# Editing a minibinder against corrinoid adenosyltransferase

The target is a bacterial corrinoid adenosyltransferase.

Target sequence: MALFTRKGDDGSTKLFDSGPGKRASKASPIFECLGMLDELNTLVGWCKAECGDDFAVHGRKMKIILHDVQDHLFTLQAEVAGAPKSIPLSSTEALGLFINRIEAEMPPIKTFLVPGGTELSARLDIARAVARRAERRLVTLHESGERAVSDSSRAYANRLSSLLYALTRLVNHRAGVPETPPHYSE

Starting minibinder: MSLEEMKREAREVAARLVAEGRRRGVDPDLLARLGRTLDEFLAKGTQRNYDAWADAYIEFVAAMDDKGYSSAEEFRLLKLAEAILAQ

A model of the two together, with the target as the first chain:
Amino acid sequence: MALFTRKGDDGSTKLFDSGPGKRASKASPIFECLGMLDELNTLVGWCKAECGDDFAVHGRKMKIILHDVQDHLFTLQAEVAGAPKSIPLSSTEALGLFINRIEAEMPPIKTFLVPGGTELSARLDIARAVARRAERRLVTLHESGERAVSDSSRAYANRLSSLLYALTRLVNHRAGVPETPPHYSE
Amino acid sequence: MSLEEMKREAREVAARLVAEGRRRGVDPDLLARLGRTLDEFLAKGTQRNYDAWADAYIEFVAAMDDKGYSSAEEFRLLKLAEAILAQ
């Protein structure tokens, strides 16, 4: 299948709910949001490629966890593009429960921490930062009225950065990497 | 709703979910673990038993979603488990 066509060279493209001949600007809030979600999805894939096959979190392989995130990101992208899809409420609630399970293994955070530690944790932390930007674009889009995004899907996007942060911390924790607060210049 | 009523409903909801999971080809070992950890949690409502069930539940919801299933029953089971734990 060809991944590139010349359709859209004029800065327009077709959405799932477009009528015949109707196209939308690529600069629209919908396409800003789609671009951020696409970037996030590729960063999660980059994290997945770095995971060892045996790294598991409460009996779930990290690669499977990250692949499930990618599937949910595809659902979000379809929803933003106008398809009648959304993140199921049970999936969003299970994500919240899973974040709590991860965080219970580690001490509470009392201050800001300097990112990094391992290659995987650094990639996860980049993905976390992008997830926060993607959520802001999703909320902006919903509030604009141009595309309604379901409550469950918005909650999923909100929790996704928390998941990626919890995984960043867990990866460092299991590698024995100390978490370091910033050293501010005098 | 009484604790015993909550436990009874939780077993009934879980049984329906497990039956649906079986029909959809969810891993039988996962279904067994979900059922066993629920029984253990309902017998002794400790945080440790809740956590073991929660781990199975999280994996189960992901497996069912992969099979194209979601329902209010999954959410109901979680809410019953939370309410039972709070007792």
């Amino acid at each position: 299948m060809a991944l590139f066509t010349r359709k859209g060279d004029d800065g327009s493209t077709k959405l799932f709910d477009s009528g015949p001949g109707k196209r939308a600007s690529k600069a629209s809030p919908i396409f800003e949001c789609l671009g951020m979600l696409d970037e996030l999805n590729t960063l999660v894939g980059w994290c997945k490629a770095e995971c060892g096959d045996d790294f598991a979190v409460h009996g779930r392989k990290m690669k499977i966890i990250l692949h499930d995130v990618q599937d949910h990101l595809f659902t979000l992208q379809a929803e933003v593009a106008g398809a009648p899809k959304s993140i199921p409420l049970s999936s969003t609630e299970a994500l919240g429960l899973f974040i709590n399970r991860i965080e219970a293994e580690m001490p509470p955070i009392k201050t800001f921490l300097v990112p990094g530690g391992t290659e995987l944790s650094a990639r996860l932390d980049i993905a976390r930062a992008v997830a926060r930007r993607a959520e802001r674009r999703l909320v902006t889009l919903h509030e604009s009225g141009e595309r309604a995004v379901s409550d469950s899907s918005r909650a999923y996007a909100n929790r996704l950065s928390s998941l990626l942060y919890a995984l960043t911390r867990l990866v460092n924790h299991r590698a024995g990497v100390p978490e370091t607060p910033p050293h501010y210049s005098e | 709703m009484s604790l015993e009523e909550m436990k009874r409903e939780a077993r009934e909801v879980a049984a329906r979910l497990v039956a649906e999971g079986r029909r959809r080809g969810v891993d039988p070992d996962l279904l067994a673990r979900l059922g066993r950890t629920l029984d253990e949690f309902l017998a002794k409502g400790t945080q440790r038993n809740y956590d073991a069930w929660a781990d199975a539940y999280i994996e189960f919801v992901a497996a069912m979603d992969d099979k194209g299933y979601s329902s209010a029953e999954e959410f109901r089971l979680l809410k019953l488990a939370e309410a039972i734990l709070a007792q």

The structures and changes in binding described here are all computed, and none has been checked by experiment.

## The start of helix 3

What does D51I do? In the binder's third helix, D51 rests against the target's R101 and forms a salt bridge with it. The mutant is predicted to bind far more weakly than the starting design, which remains the working design. No reliable bound arrangement emerges, but a likely cause is that isoleucine has no charge to pair with the arginine.

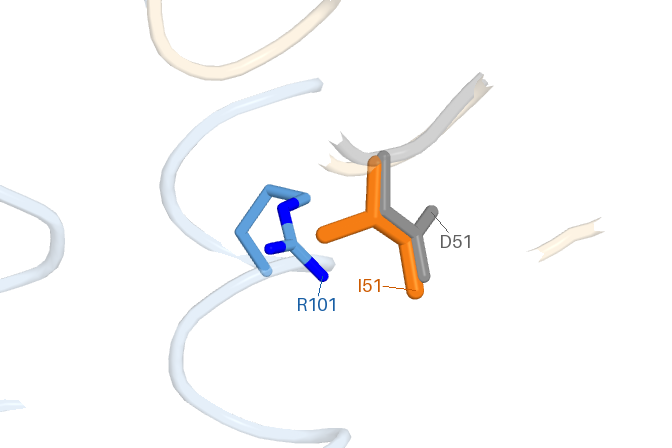
D51I is laid onto the earlier pose beside target R101, with the old side chain in gray, the new one in orange and the target residue in blue. Only one of the repeated predictions is pictured each time, with dashes for its possible hydrogen bonds; the text follows the consensus of the predictions, so the two can differ.

How does D51L fare in place of the same salt bridge to target R101? Predicted binding is again much weaker, and the binder's placement is uncertain. Leucine suits a helix better than isoleucine does, so the shared problem is probably the missing carboxylate.

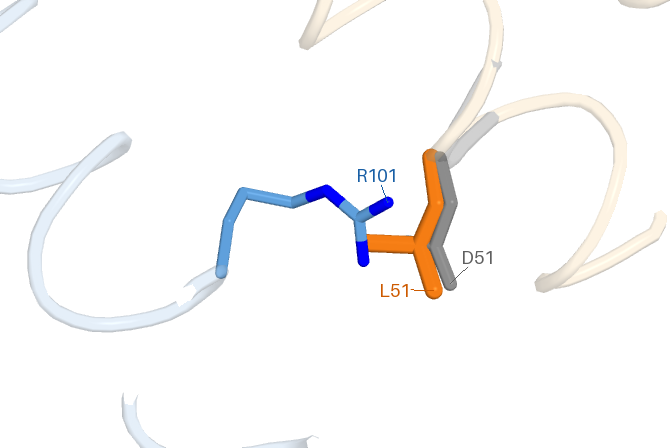
D51L is laid onto the earlier pose next to target R101.

What about Y50I, one position earlier, where the binder's tyrosine only grazes target L97? This edit is predicted to be severely damaging. The complex is too uncertain for its contacts to explain why, though a short, branched side chain may be unable to fill the space of an aromatic ring.

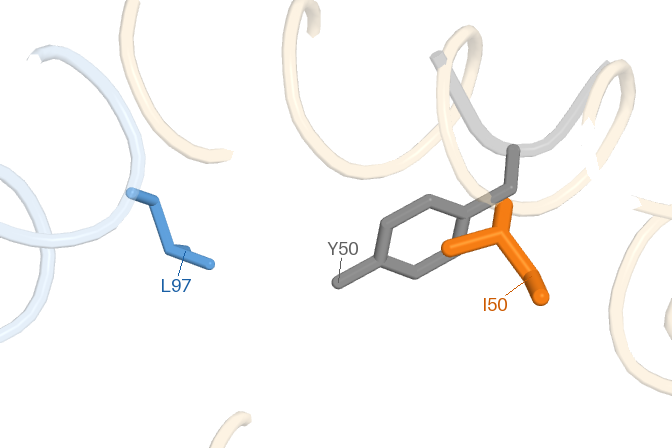
Y50I is shown with target L97.

## The end of helix 3 and the adjoining loop

What happens when D66R reverses a charge? The binder's D66 has no lasting contact with the target. The mutant is predicted to bind far more tightly and becomes the working design. R66 forms a salt bridge with target D68, although it also comes near the positive charge of target R60. The long, basic side chain apparently gains more from the pairing than it loses to repulsion.

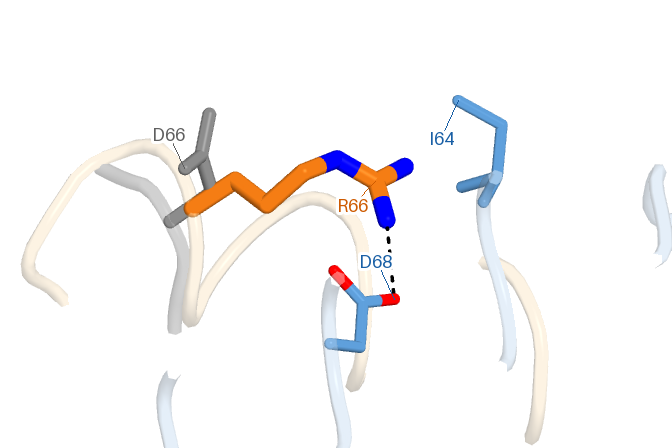
D66R is shown with target I64 and D68.

How does the interface respond to V61Y? The binder's V61 nestles against target S90 and A94. The predicted effect is strongly negative. Tyrosine meets target A94 and L97, and the binder shifts: its S70 leaves target P88, and its E74 loses both its hydrogen bond and its packing with target S90. The helices probably sit too close here to admit a large ring without moving apart.

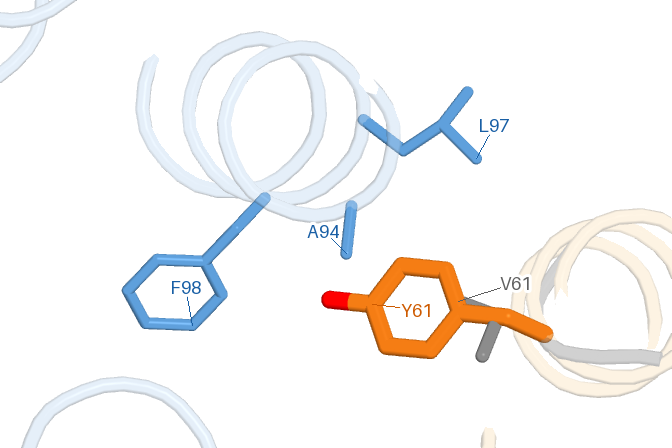
V61Y is shown with target A94, L97 and F98, with the old binder laid onto the new pose.

What does R66M make of the site where the binder's arginine pairs with target D68 and lies near target R60? Predicted binding is weaker, so arginine stays. Methionine only brushes D68, and the binder's I58 loses contact with R60. Since methionine is long but neutral, the comparison suggests that positive charge matters here beyond reach alone.

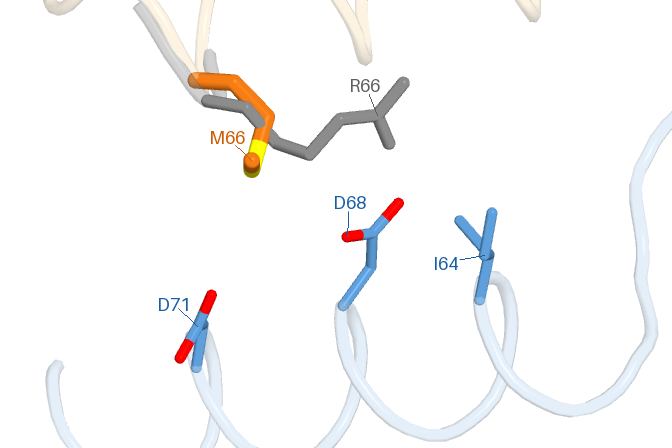
R66M is shown with target I64, D68 and D71.

Does S70V change anything in the loop after helix 3, where the binder's serine lies against target P88? The mutant is predicted to bind much more weakly. Valine still touches P88, so the contacts do not explain the loss. One possibility is that the loop needs a backbone shape that serine adopts more easily.

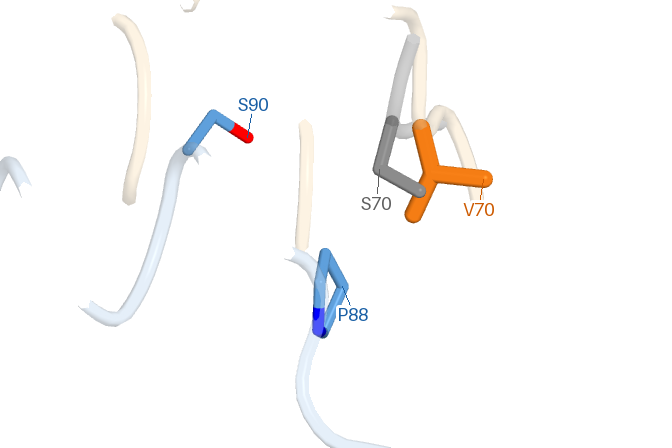
S70V is shown with target P88 and S90.

## The face that meets target L97 and R101

What comes of I58Y? In the working design, the binder's I58 sits among target R60, L97 and F98. The edit is predicted to be highly damaging, and it leaves no dependable picture of the complex. Isoleucine seems to fit this largely hydrophobic patch closely, whereas a longer, rigid ring with a polar tip may crowd it.

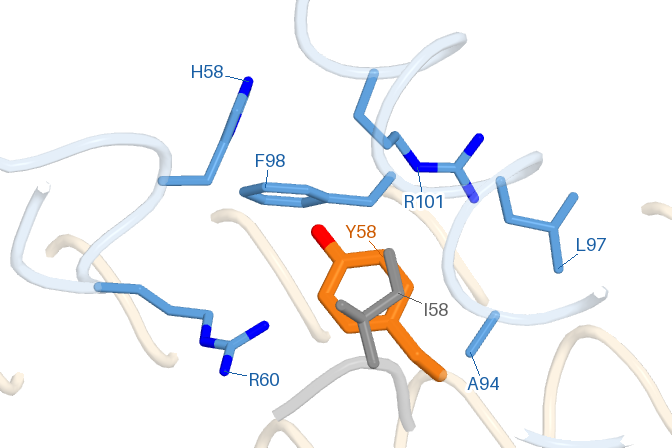
I58Y is shown with target H58, R60, A94, L97, F98 and R101.

What is the effect of Y50F, which removes the hydroxyl from the binder tyrosine that skims target L97? Predicted binding is stronger, and the edit joins D66R in the working design. F50 now makes firm contact with L97. Together with Y50I, this suggests that the ring is useful and settles against leucine better without its polar group.

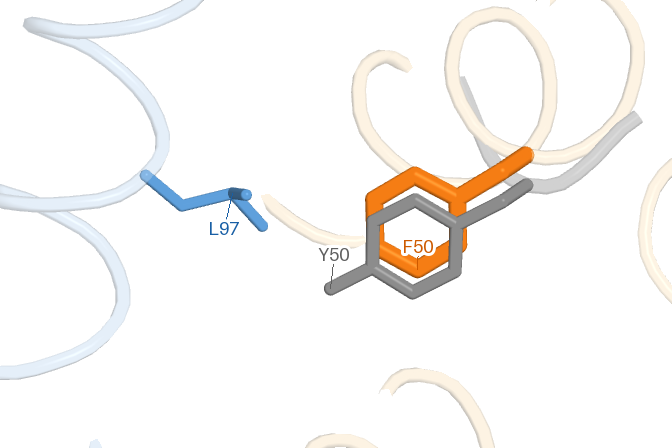
Y50F is shown with target L97.

How does a polar but neutral replacement, D51Q, compare with the binder aspartate that pairs with target R101? It is predicted to bind far more weakly. Glutamine still touches R101 but forms no salt bridge. The binder's F50 and A54 both lose target L97, while its L78 gains that contact and its D55 leans onto R101. All three uncharged replacements at position 51 fare badly, which points to the negative charge as the important feature.

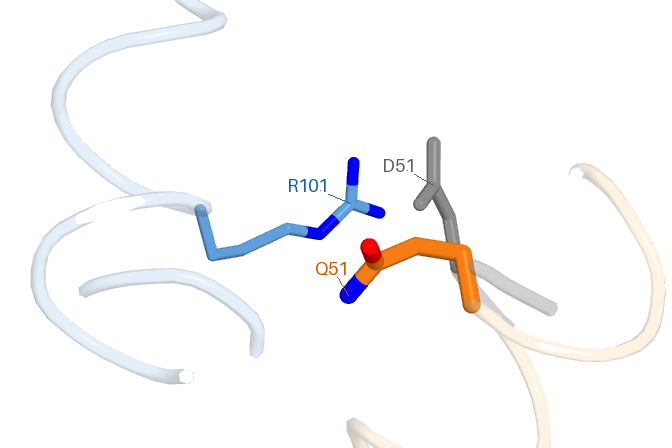
D51Q is shown with target R101.

And D55M, one helical turn along? The binder's D55 touches target H58 and makes its own salt bridge to target R101. Here the predicted effect is sharply negative. Methionine spreads across target H58, R60, F98 and R101, and the binder's D65 gains a hydrogen bond to target S91, but the salt bridge from position 55 is gone. Broader contact apparently cannot make up for the lost charge pair.

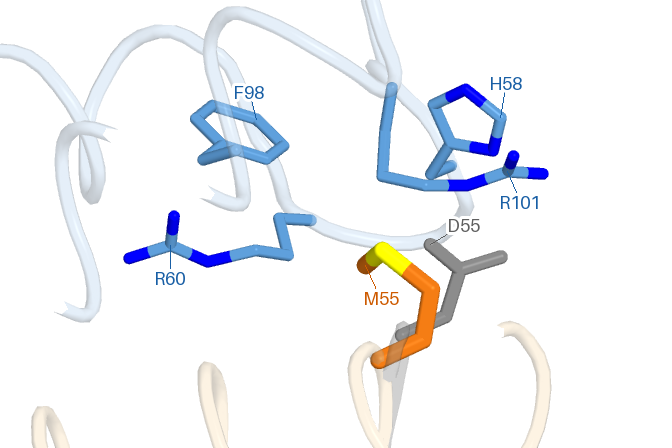
D55M is shown with target H58, R60, F98 and R101.

## Helices 4 and 2

Does L78V matter in helix 4, where the binder's leucine rests on target E93? The edit is predicted to be tolerated, with binding about the same, and the working design keeps leucine. Valine touches target E93 and L97, and the binder's D55 gains packing against target R101. Meanwhile, binder A54 and E59 lose target L97 and R60 respectively, and binder E82 approaches the similarly charged E93. These gains and losses may roughly cancel.

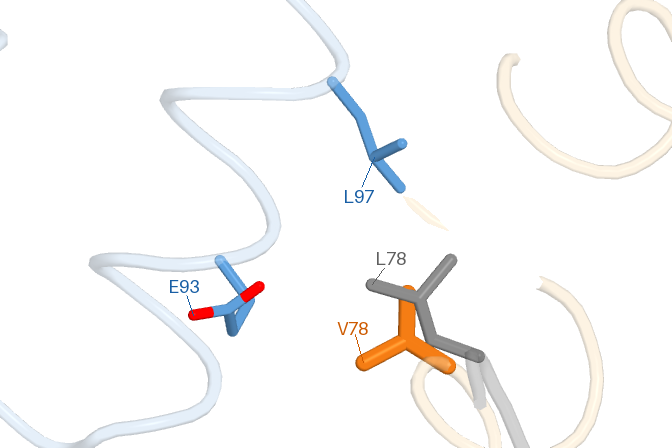
L78V is shown with target E93 and L97.

What follows from A43E, which adds a charge in helix 2 where the binder's alanine makes no consistent contact with the target? Predicted binding is essentially unchanged, and the edit is not carried forward. Glutamate finds no steady partner either, presumably because this position lies outside the interface.

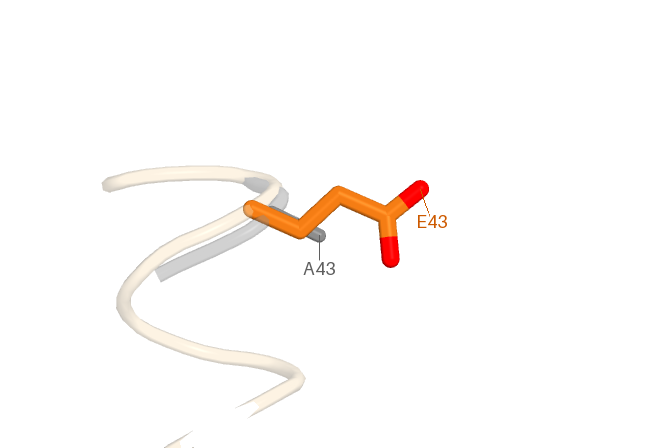
A43E is shown with no target residue close enough to be drawn.

Where does F75V lead? The binder's F75, in helix 4, lies against target L89 and E93. This edit is predicted to be advantageous and enters the working design. Valine keeps the contact with L89 and touches target S90 in place of E93. A compact, branched side chain may sit more comfortably against this end of the target helix than a bulky ring does.

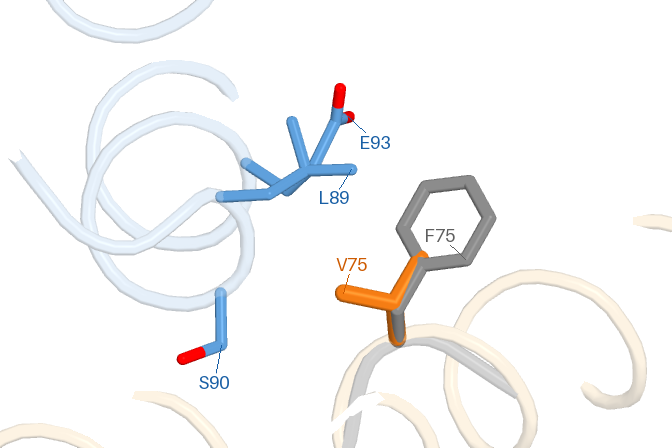
F75V is shown with target L89, S90 and E93.

What does V75I do by adding a carbon to the binder valine that touches target L89 and S90? The predicted effect is neutral, so valine stays. Isoleucine keeps both contacts and also reaches target E93, while the binder's L78 loses its hold on that residue. The exchange seems to be even, and either branched side chain appears to suit the site.

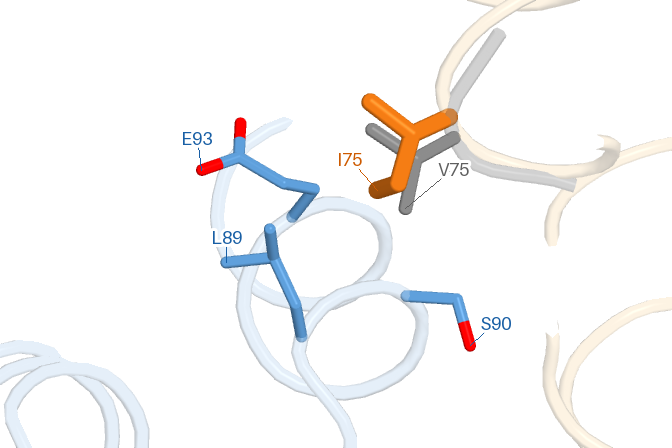
V75I is shown with target L89, S90 and E93.

## The whole interface

The best design of the series is Y50F/D66R/F75V, which is predicted to bind far more tightly than the starting design and has a confidently modelled interface.

Final sequence: MSLEEMKREAREVAARLVAEGRRRGVDPDLLARLGRTLDEFLAKGTQRNFDAWADAYIEFVAAMDRKGYSSAEEVRLLKLAEAILAQ

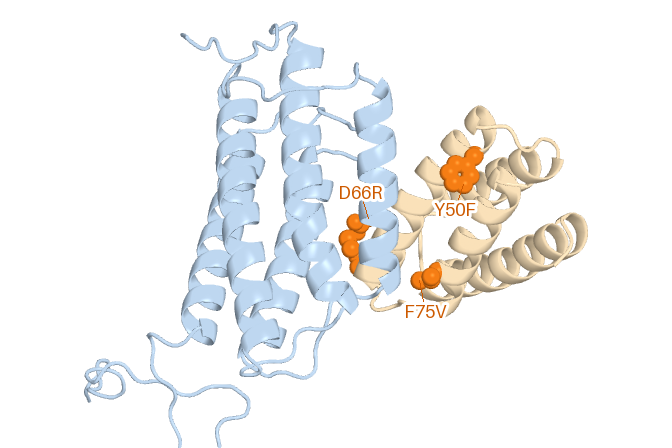
The final complex is shown with the target in pale blue, the binder in pale orange and the side chains changed by Y50F/D66R/F75V as orange spheres.

The predictions favor a binder whose third helix has a hydrophobic middle with complementary charges on either side. The binder's D51 and D55 both pair with target R101, and its R66 pairs with target D68. Between them, binder A54, Y57 and I58 cover target L97, with I58 also reaching target F98, while the compact V61 fits against target S90 and A94. At binder position 50, phenylalanine is the preferred partner for L97.

Beyond that helix, the predictions favor serine at binder position 70, beside target P88, and valine or isoleucine at 75, against target L89 and S90. Hydrogen bonds from binder D65 to target H72 and from binder E74 to target S90 also appear in the modelled interface, although no mutant tests them directly. Binder positions 43 and 78 each tolerate the one replacement tried.

The changes to avoid, by these predictions, are removing the charge at binder positions 51, 55 or 66, putting a ring as large as tyrosine at 58 or 61, and placing a branched aliphatic side chain at 50 or 70.